# Side-Chain Changes in a Minibinder for Aeromonas NapF

The target is the ferredoxin-type protein NapF from Aeromonas.

Target sequence: MSQGVDPTRRALLRGRIRPVTASLPLPWALPWQAFVAGCDRCQACLHACPQQIIVPGEGGFPTVDVQRNHCTFCRACADACPKALFVPATERPWSLIATLSSACLAKQRVFCQSCRDSCEPAALTFSPAPGGIAQPRIDAAACNGCGECVVACPAGAIAIGQPLAESQEING

Starting binder sequence: QLIKIYIHQLKVLARKQKRDGSMEKVFKIMKRQFNLMPSEQKKYYIEALRLFSKEHPQFLEAYEYFRKQ

Predicted starting complex, target first:
Amino acid sequence: MSQGVDPTRRALLRGRIRPVTASLPLPWALPWQAFVAGCDRCQACLHACPQQIIVPGEGGFPTVDVQRNHCTFCRACADACPKALFVPATERPWSLIATLSSACLAKQRVFCQSCRDSCEPAALTFSPAPGGIAQPRIDAAACNGCGECVVACPAGAIAIGQPLAESQEING
Amino acid sequence: QLIKIYIHQLKVLARKQKRDGSMEKVFKIMKRQFNLMPSEQKKYYIEALRLFSKEHPQFLEAYEYFRKQ
């Protein structure tokens, strides 16, 4: 059933984990079912976002797209919403984390540390490895899911998504 | 191609420079990256920077600095 009409559908796999949800929540948004039940798709959140990362998603409901810009956690989207669809600012904004794929240039012996240099919480680090090119690692506990590393990556090797409850093999 | 990769990286740095209002932090990042880069890859970085600085003059000083290295 969850594979049918649910826009966050399937394709969850072992080993190489791919981030596969159709939609990313807005920061501090209620869980998706409650959010959709109350959201009237007025687009106030989209227009309020100074980073312009909130776009219409499935059904016209708002979603986050971090391909060209990132979340600064300013809460403008929540403040603009005329509905009670967001948790208090004292709560975590979301559980989203960055994950790394084999497209990473460092895994192909090309020097690149742009993601590290863009990561304010220092969740992205590089460690020496055999072969001379340091390899990236993402500390999921430190990651705030802002998406700046997605923008910084020249190879499309980083995605933002929900952490997998049973699989923790998305780190590179 | 390495030049296209480094052009992308320079575009990211240009957005950071615009947000910060100065080249100071960007230049520190560029120095760190360049020093860690394998020497055979540095020439592509310098060429990318040469091309990029034609359209982004705030990067001209960086180009002059790195081409002397």
């Amino acid at each position: 059933m969850s594979q049918g009409v649910d826009p966050t559908r399937r394709a969850l796999l072992r080993g190489r984990i791919r981030p596969v949800t159709a939609s990313l929540p807005l920061p501090w948004a209620l869980p998706w079912q409650a959010f959709v039940a109350g959201c009237d798709r007025c687009q106030a959140c989209l227009h309020a976002c100074p980073q312009q990362i909130i776009v219409p998603g499935e059904g016209g409901f708002p979603t986050v797209d971090v391909q060209r810009n990132h979340c600064t956690f300013c809460r403008a989207c929540a403040d603009a919403c005329p509905k009670a669809l967001f948790v208090p600012a004292t709560e975590r904004p979301w559980s989203l984390i960055a994950t790394l794929s084999s497209a990473c240039l460092a895994k192909q012996r090309v020097f690149c540390q742009s993601c590290r240099d863009s990561c304010e919480p220092a969740a992205l680090t590089f460690s020496p490895a055999p072969g001379g090119i340091a390899q990236p690692r993402i500390d999921a506990a430190a990651c705030n899911g802002c998406g700046e590393c997605v923008v910084a990556c020249p190879a499309g090797a980083i995605a933002i998504g929900q952490p997998l409850a049973e699989s923790q093999e998305i780190n590179g | 191609q390495l030049i296209k990769i480094y052009i992308h990286q320079l575009k990211v740095l240009a957005r950071k420079q615009k947000r910060d209002g100065s080249m100071e932090k960007v230049f520190k990042i560029m120095k760190r990256q360049f020093n860690l880069m394998p020497s055979e890859q540095k020439k592509y970085y310098i060429e990318a920077l040469r091309l990029f600085s034609k359209e982004h003059p705030q990067f001209l000083e960086a180009y002059e600095y790195f081409r002397k290295q």

Binding has not been measured, and every structure and outcome here is a computational prediction.

## 1. I5→R/L36→D/M37→I

In the starting binder, I5 on helix 1 rests against target L105 and P154, while L36 on helix 2 and M37 in the following loop touch target F111. With these changes, predicted affinity falls sharply. No reliable bound arrangement emerges, so the cause is uncertain, although a charged arginine may suit the nonpolar site of I5 poorly. The starting design remains the current lead.

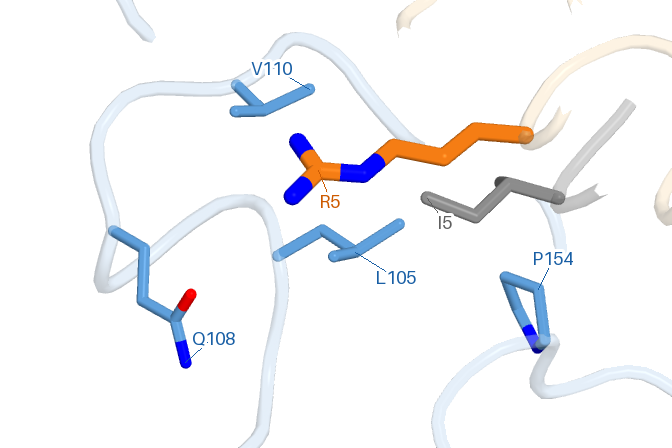
I5→R beside target L105, Q108, V110 and P154, with the old side chain gray, the new one orange and target residues blue. Dashes in these pictures mark polar contacts in a single prediction; only those that persist from model to model count as bonds in the text.

## 2. I5→L/R15→A/P38→D

Binder I5 contacts target L105 and P154, R15 on helix 1 grazes target V151, and loop residue P38 lies against target F111 and I133. The prediction reads as a large loss for binding. Leucine keeps the contacts of I5, but A15 and D38 find no stable partner, and binder Q41 loses its hydrogen bonds to the target backbone. Replacing the rigid proline may unsettle the loop that positions Q41.

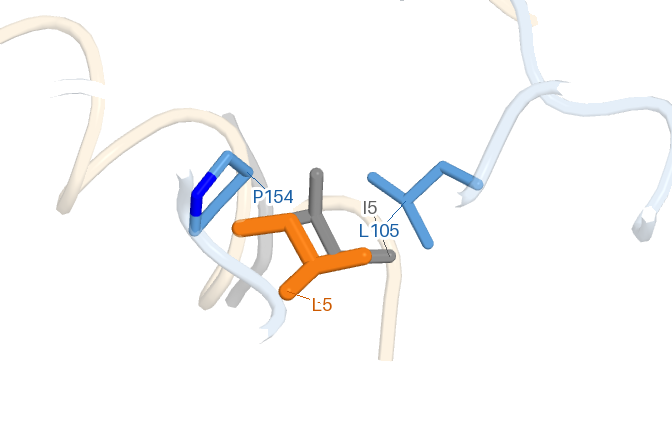
I5→L beside target L105 and P154.

## 3. Q33→H

Binder Q33, on helix 2, touches target F111 and hydrogen-bonds to target D117. In terms of predicted binding, the change is neither a gain nor a loss. Histidine preserves both interactions and also leans on D117, apparently filling the same role. The current lead stands.

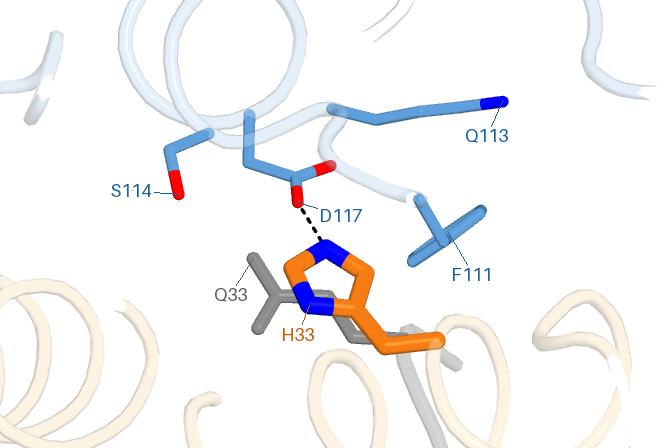
Q33→H with target F111, Q113, S114 and D117.

## 4. I5→S/R19→Y/Q33→M

Binder I5 meets target L105 and P154, R19 on helix 1 forms a salt bridge with target E148, and Q33 bonds to target D117. The modelled effect is to weaken binding greatly. The small serine no longer reaches P154, tyrosine has no lasting contact, and methionine keeps F111 but loses the D117 bond. Any of these losses could contribute.

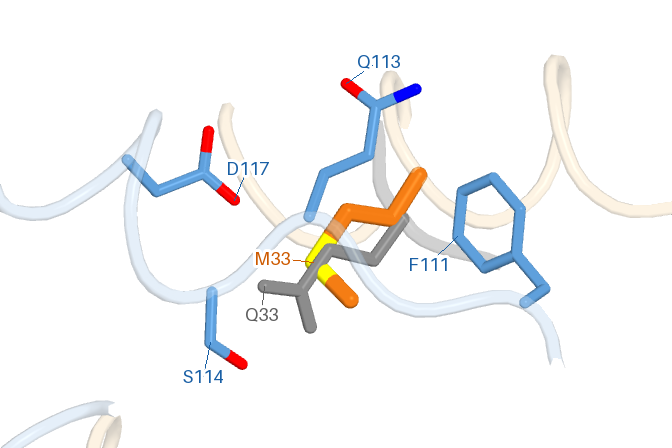
Q33→M with target F111, Q113, S114 and D117.

## 5. Q9→K/R19→I/L36→F

Binder Q9, on helix 1, skims target F111, C112 and S114, while R19 pairs with target E148 and L36 touches F111. This variant's predicted affinity is lower than the current lead's. Lysine hydrogen-bonds to S114 and the C112 backbone, phenylalanine stays on F111, and isoleucine gives up the salt bridge. The new bonds may not repay the cost of confining a charge at position 9.

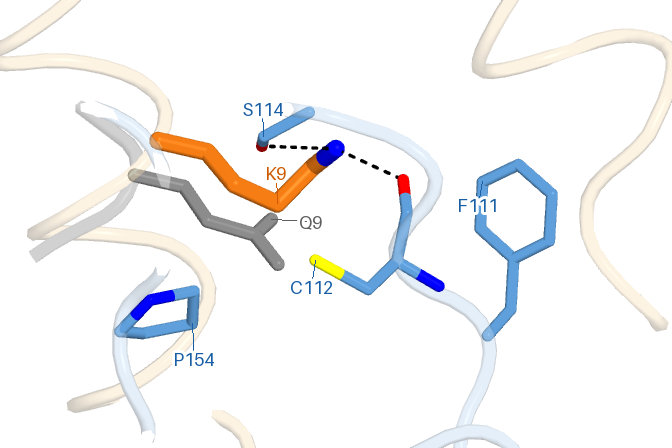
Q9→K near target F111, C112, S114 and P154.

## 6. R32→F/M37→L

Binder R32, on helix 2, forms a salt bridge with target D117, hydrogen-bonds to target Q113 and lies against the similarly charged target R116. Binder M37 touches target F111. With both replaced, affinity is expected to drop steeply. The model cannot place the binder reliably. Losing the polar interactions of arginine is a plausible cause, but M37→L cannot be excluded.

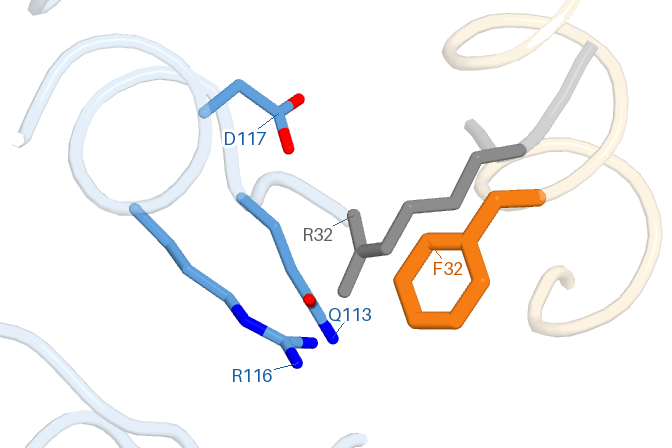
R32→F near target Q113, R116 and D117.

## 7. Y6→F

Binder Y6, on helix 1, only brushes target F111. By the prediction, removing its hydroxyl is a gain for binding. Phenylalanine is just as peripheral, but binder I5 now reaches target V110, and binder Q9 touches target C112 and hydrogen-bonds to the F111 backbone. The benefit seems indirect, perhaps from a better seating of helix 1. This variant becomes the current lead.

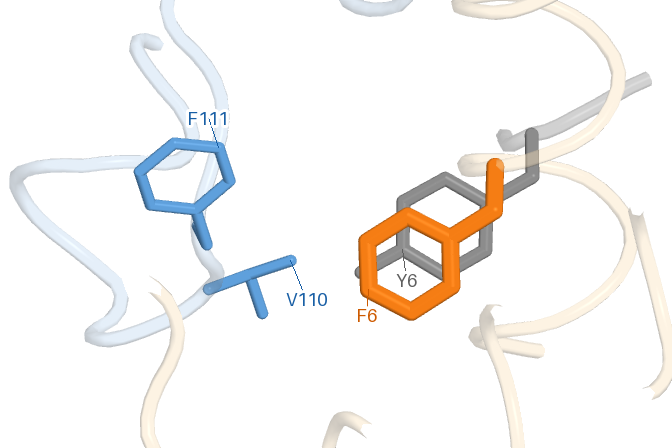
Y6→F beside target V110 and F111.

## 8. H8→I/R19→Y

Binder H8, on helix 1, hydrogen-bonds to the backbone of target A152 and touches target C153 and P154, while R19 pairs with target E148. For predicted binding, the variant is about level with the current lead, which is retained. Isoleucine keeps only P154, tyrosine loses the salt bridge, and binder Q9 picks up P154. The lost polar interactions appear dispensable here, unless new packing offsets them.

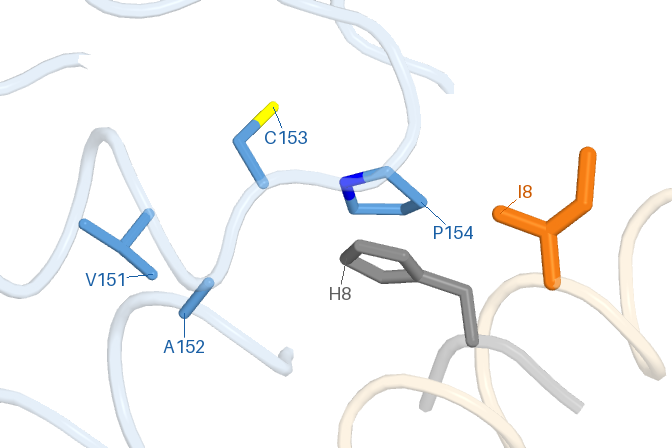
H8→I with target V151, A152, C153 and P154.

## 9. Q9→Y/R15→K

Binder Q9 bonds to the backbone of target F111 and touches target C112, while R15 grazes target N69, H70 and V151. What these changes do to modelled binding is weaken it severely. Tyrosine contacts target S114 and bonds to target D117, lysine still grazes V151, and binder R32 comes away from target R116. A bulky ring at position 9 may disturb the fit of both helices.

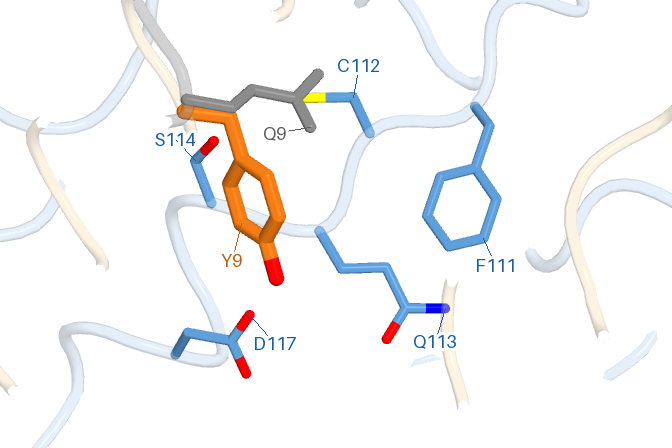
Q9→Y with target F111, C112, Q113, S114 and D117.

## 10. R19→E/L36→F

Binder R19 pairs with target E148, and binder L36 rests on target F111. The variant's computed affinity is far below the current lead's. Phenylalanine keeps the F111 contact, while glutamate loses the salt bridge and merely brushes target R68. Repulsion from E148 is a reasonable explanation, although the larger ring at position 36 may also carry a cost.

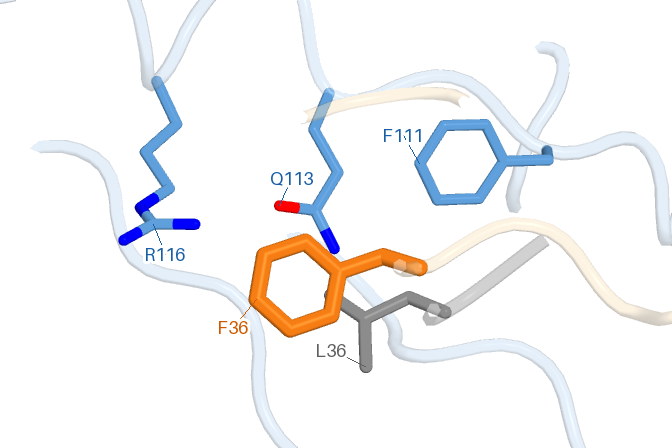
L36→F near target F111, Q113 and R116.

## 11. H8→N/Q33→H

Binder H8 engages target A152, C153 and P154, and binder Q33 spans target F111 and D117. With these changes, affinity is predicted to increase. Histidine keeps the F111 contact and the D117 hydrogen bond, while asparagine scarcely reaches P154. The contacts do not explain the gain. Q33→H alone is neutral in the starting design, which suggests a role for N8 or for the combination. Both changes join Y6→F in the current lead.

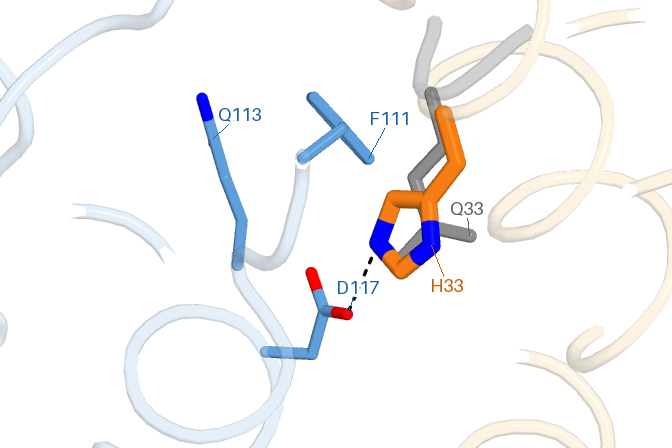
Q33→H beside target F111, Q113 and D117.

## 12. Q1→D/Q9→G/L36→E

Binder Q1, at the N-terminus, has no stable partner. Binder Q9 bonds to the backbone of target F111 and touches target C112 and P154, and L36 rests on F111. The prediction amounts to a gain for binding, and the variant becomes the current lead.

D1 stays free, G9 grazes target S114, and E36 hydrogen-bonds to target Q113. Binder F6 now settles on F111, while binder N8 touches P154 and bonds to the backbone of target A152. Glycine may let helix 1 approach more closely, though no single change can be credited.

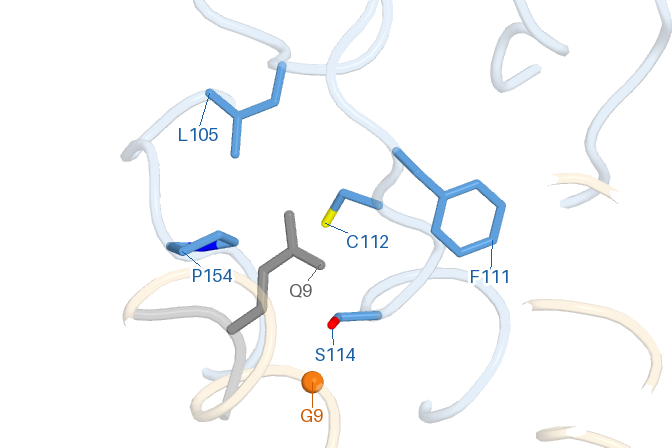
Q9→G with target L105, F111, C112, S114 and P154.

## 13. F6→M/K16→R

Binder F6 lies against target F111, and K16, further along helix 1, hydrogen-bonds to the backbone of target D117. In terms of predicted binding, this is no real step in either direction, so the current lead stays. Arginine preserves the bond, while methionine leaves F111, suggesting that an aromatic contact from position 6 is not essential.

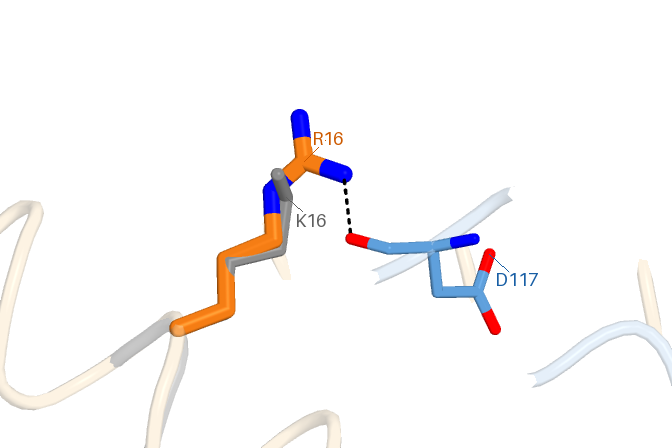
K16→R beside target D117.

## 14. H33→Y

Binder H33 touches target F111 and Q113 and hydrogen-bonds to target D117. The change leaves modelled binding much as it is and is not adopted. Tyrosine keeps F111 and the bond but loses Q113. It and binder I29 press against D117, while binder L13 and K16 release that residue, so gains and losses may cancel.

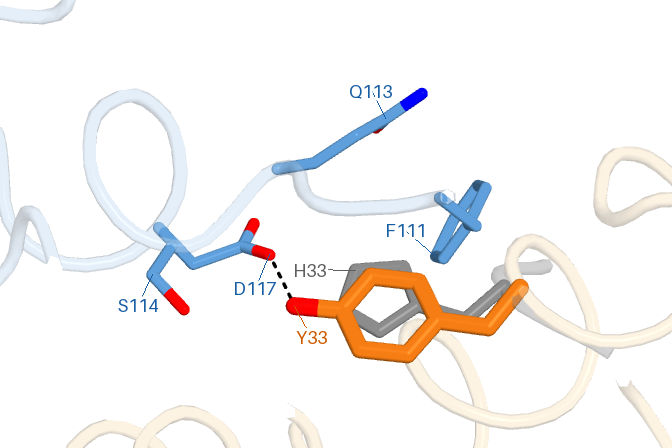
H33→Y with target F111, Q113, S114 and D117.

## 15. H33→W/Q41→H

Binder H33 engages target F111, Q113 and D117, and Q41, on helix 3, hydrogen-bonds to the backbone of target R109 and F111. The variant's predicted affinity is lower than the current lead's. Tryptophan retains F111 and the D117 bond, but H41 trades its backbone bonds for packing against target V110 and F111. Binder L2 and I5 lose V110, and F6 loses F111. The missing bonds, or added bulk displacing helix 1, could be responsible.

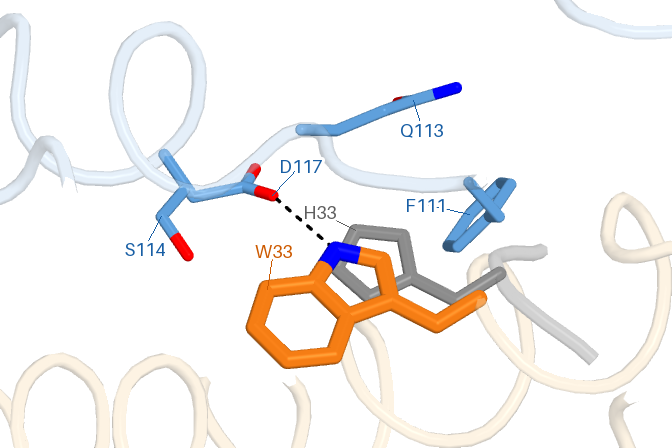
H33→W with target F111, Q113, S114 and D117.

## 16. L2→P/H33→F/E36→N

Binder L2, on helix 1, touches target V110, while H33 and E36 hydrogen-bond to target D117 and Q113, respectively. With these changes, affinity is expected to decrease greatly. The binder docks differently: F33 moves to target L105, C112 and P154, N36 only skims target F111 and D117, and P2 has no lasting contact. Phenylalanine cannot donate the bond to D117, and proline may alter the start of helix 1, either of which could encourage the shift.

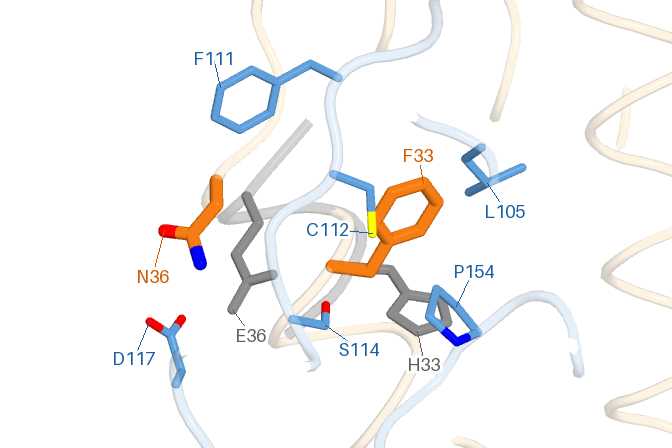
H33→F/E36→N, with the old binder overlaid on the new pose, near target L105, F111, C112, S114, D117 and P154.

## What the predictions favor

The best design carries Q1→D/Y6→F/H8→N/Q9→G/Q33→H/L36→E. It is predicted to bind far better than the starting design, with a confidently modelled interface.

Final binder sequence: DLIKIFINGLKVLARKQKRDGSMEKVFKIMKRHFNEMPSEQKKYYIEALRLFSKEHPQFLEAYEYFRKQ

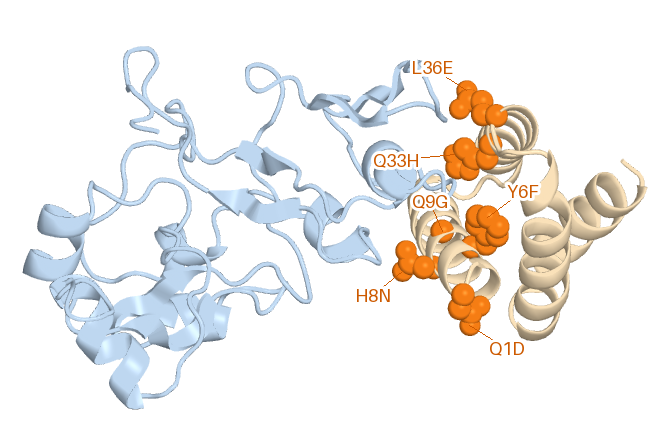
The final complex, with the target pale blue, the binder pale orange and side chains that differ from the start as orange spheres.

The predictions favor nonpolar cover for target L105, V110, F111 and I133, supplied by binder L2, I5, F6, M37 and P38. On helix 1, phenylalanine outperforms tyrosine at position 6, and the compact N8 and G9 each arrive in an improved variant.

Polar interactions center on target D117, which takes a salt bridge from binder R32, a backbone hydrogen bond from K16 and a side-chain hydrogen bond from position 33, where glutamine, histidine and tyrosine all serve. Binder Q41 holds the backbone of target R109 and F111, and E36 bonds to target Q113. Binder E40 pairs with R109, and R19 with target E120 and E148, although R19 is replaceable in one variant.

The predictions disfavor variants with polar residues at binder position 5, lysine or tyrosine at 9, or an acid at 19, as well as those that remove R32, P38, Q41 or the hydrogen-bond donor at 33. Each of these changes is tested only alongside others, so its individual cost remains an inference.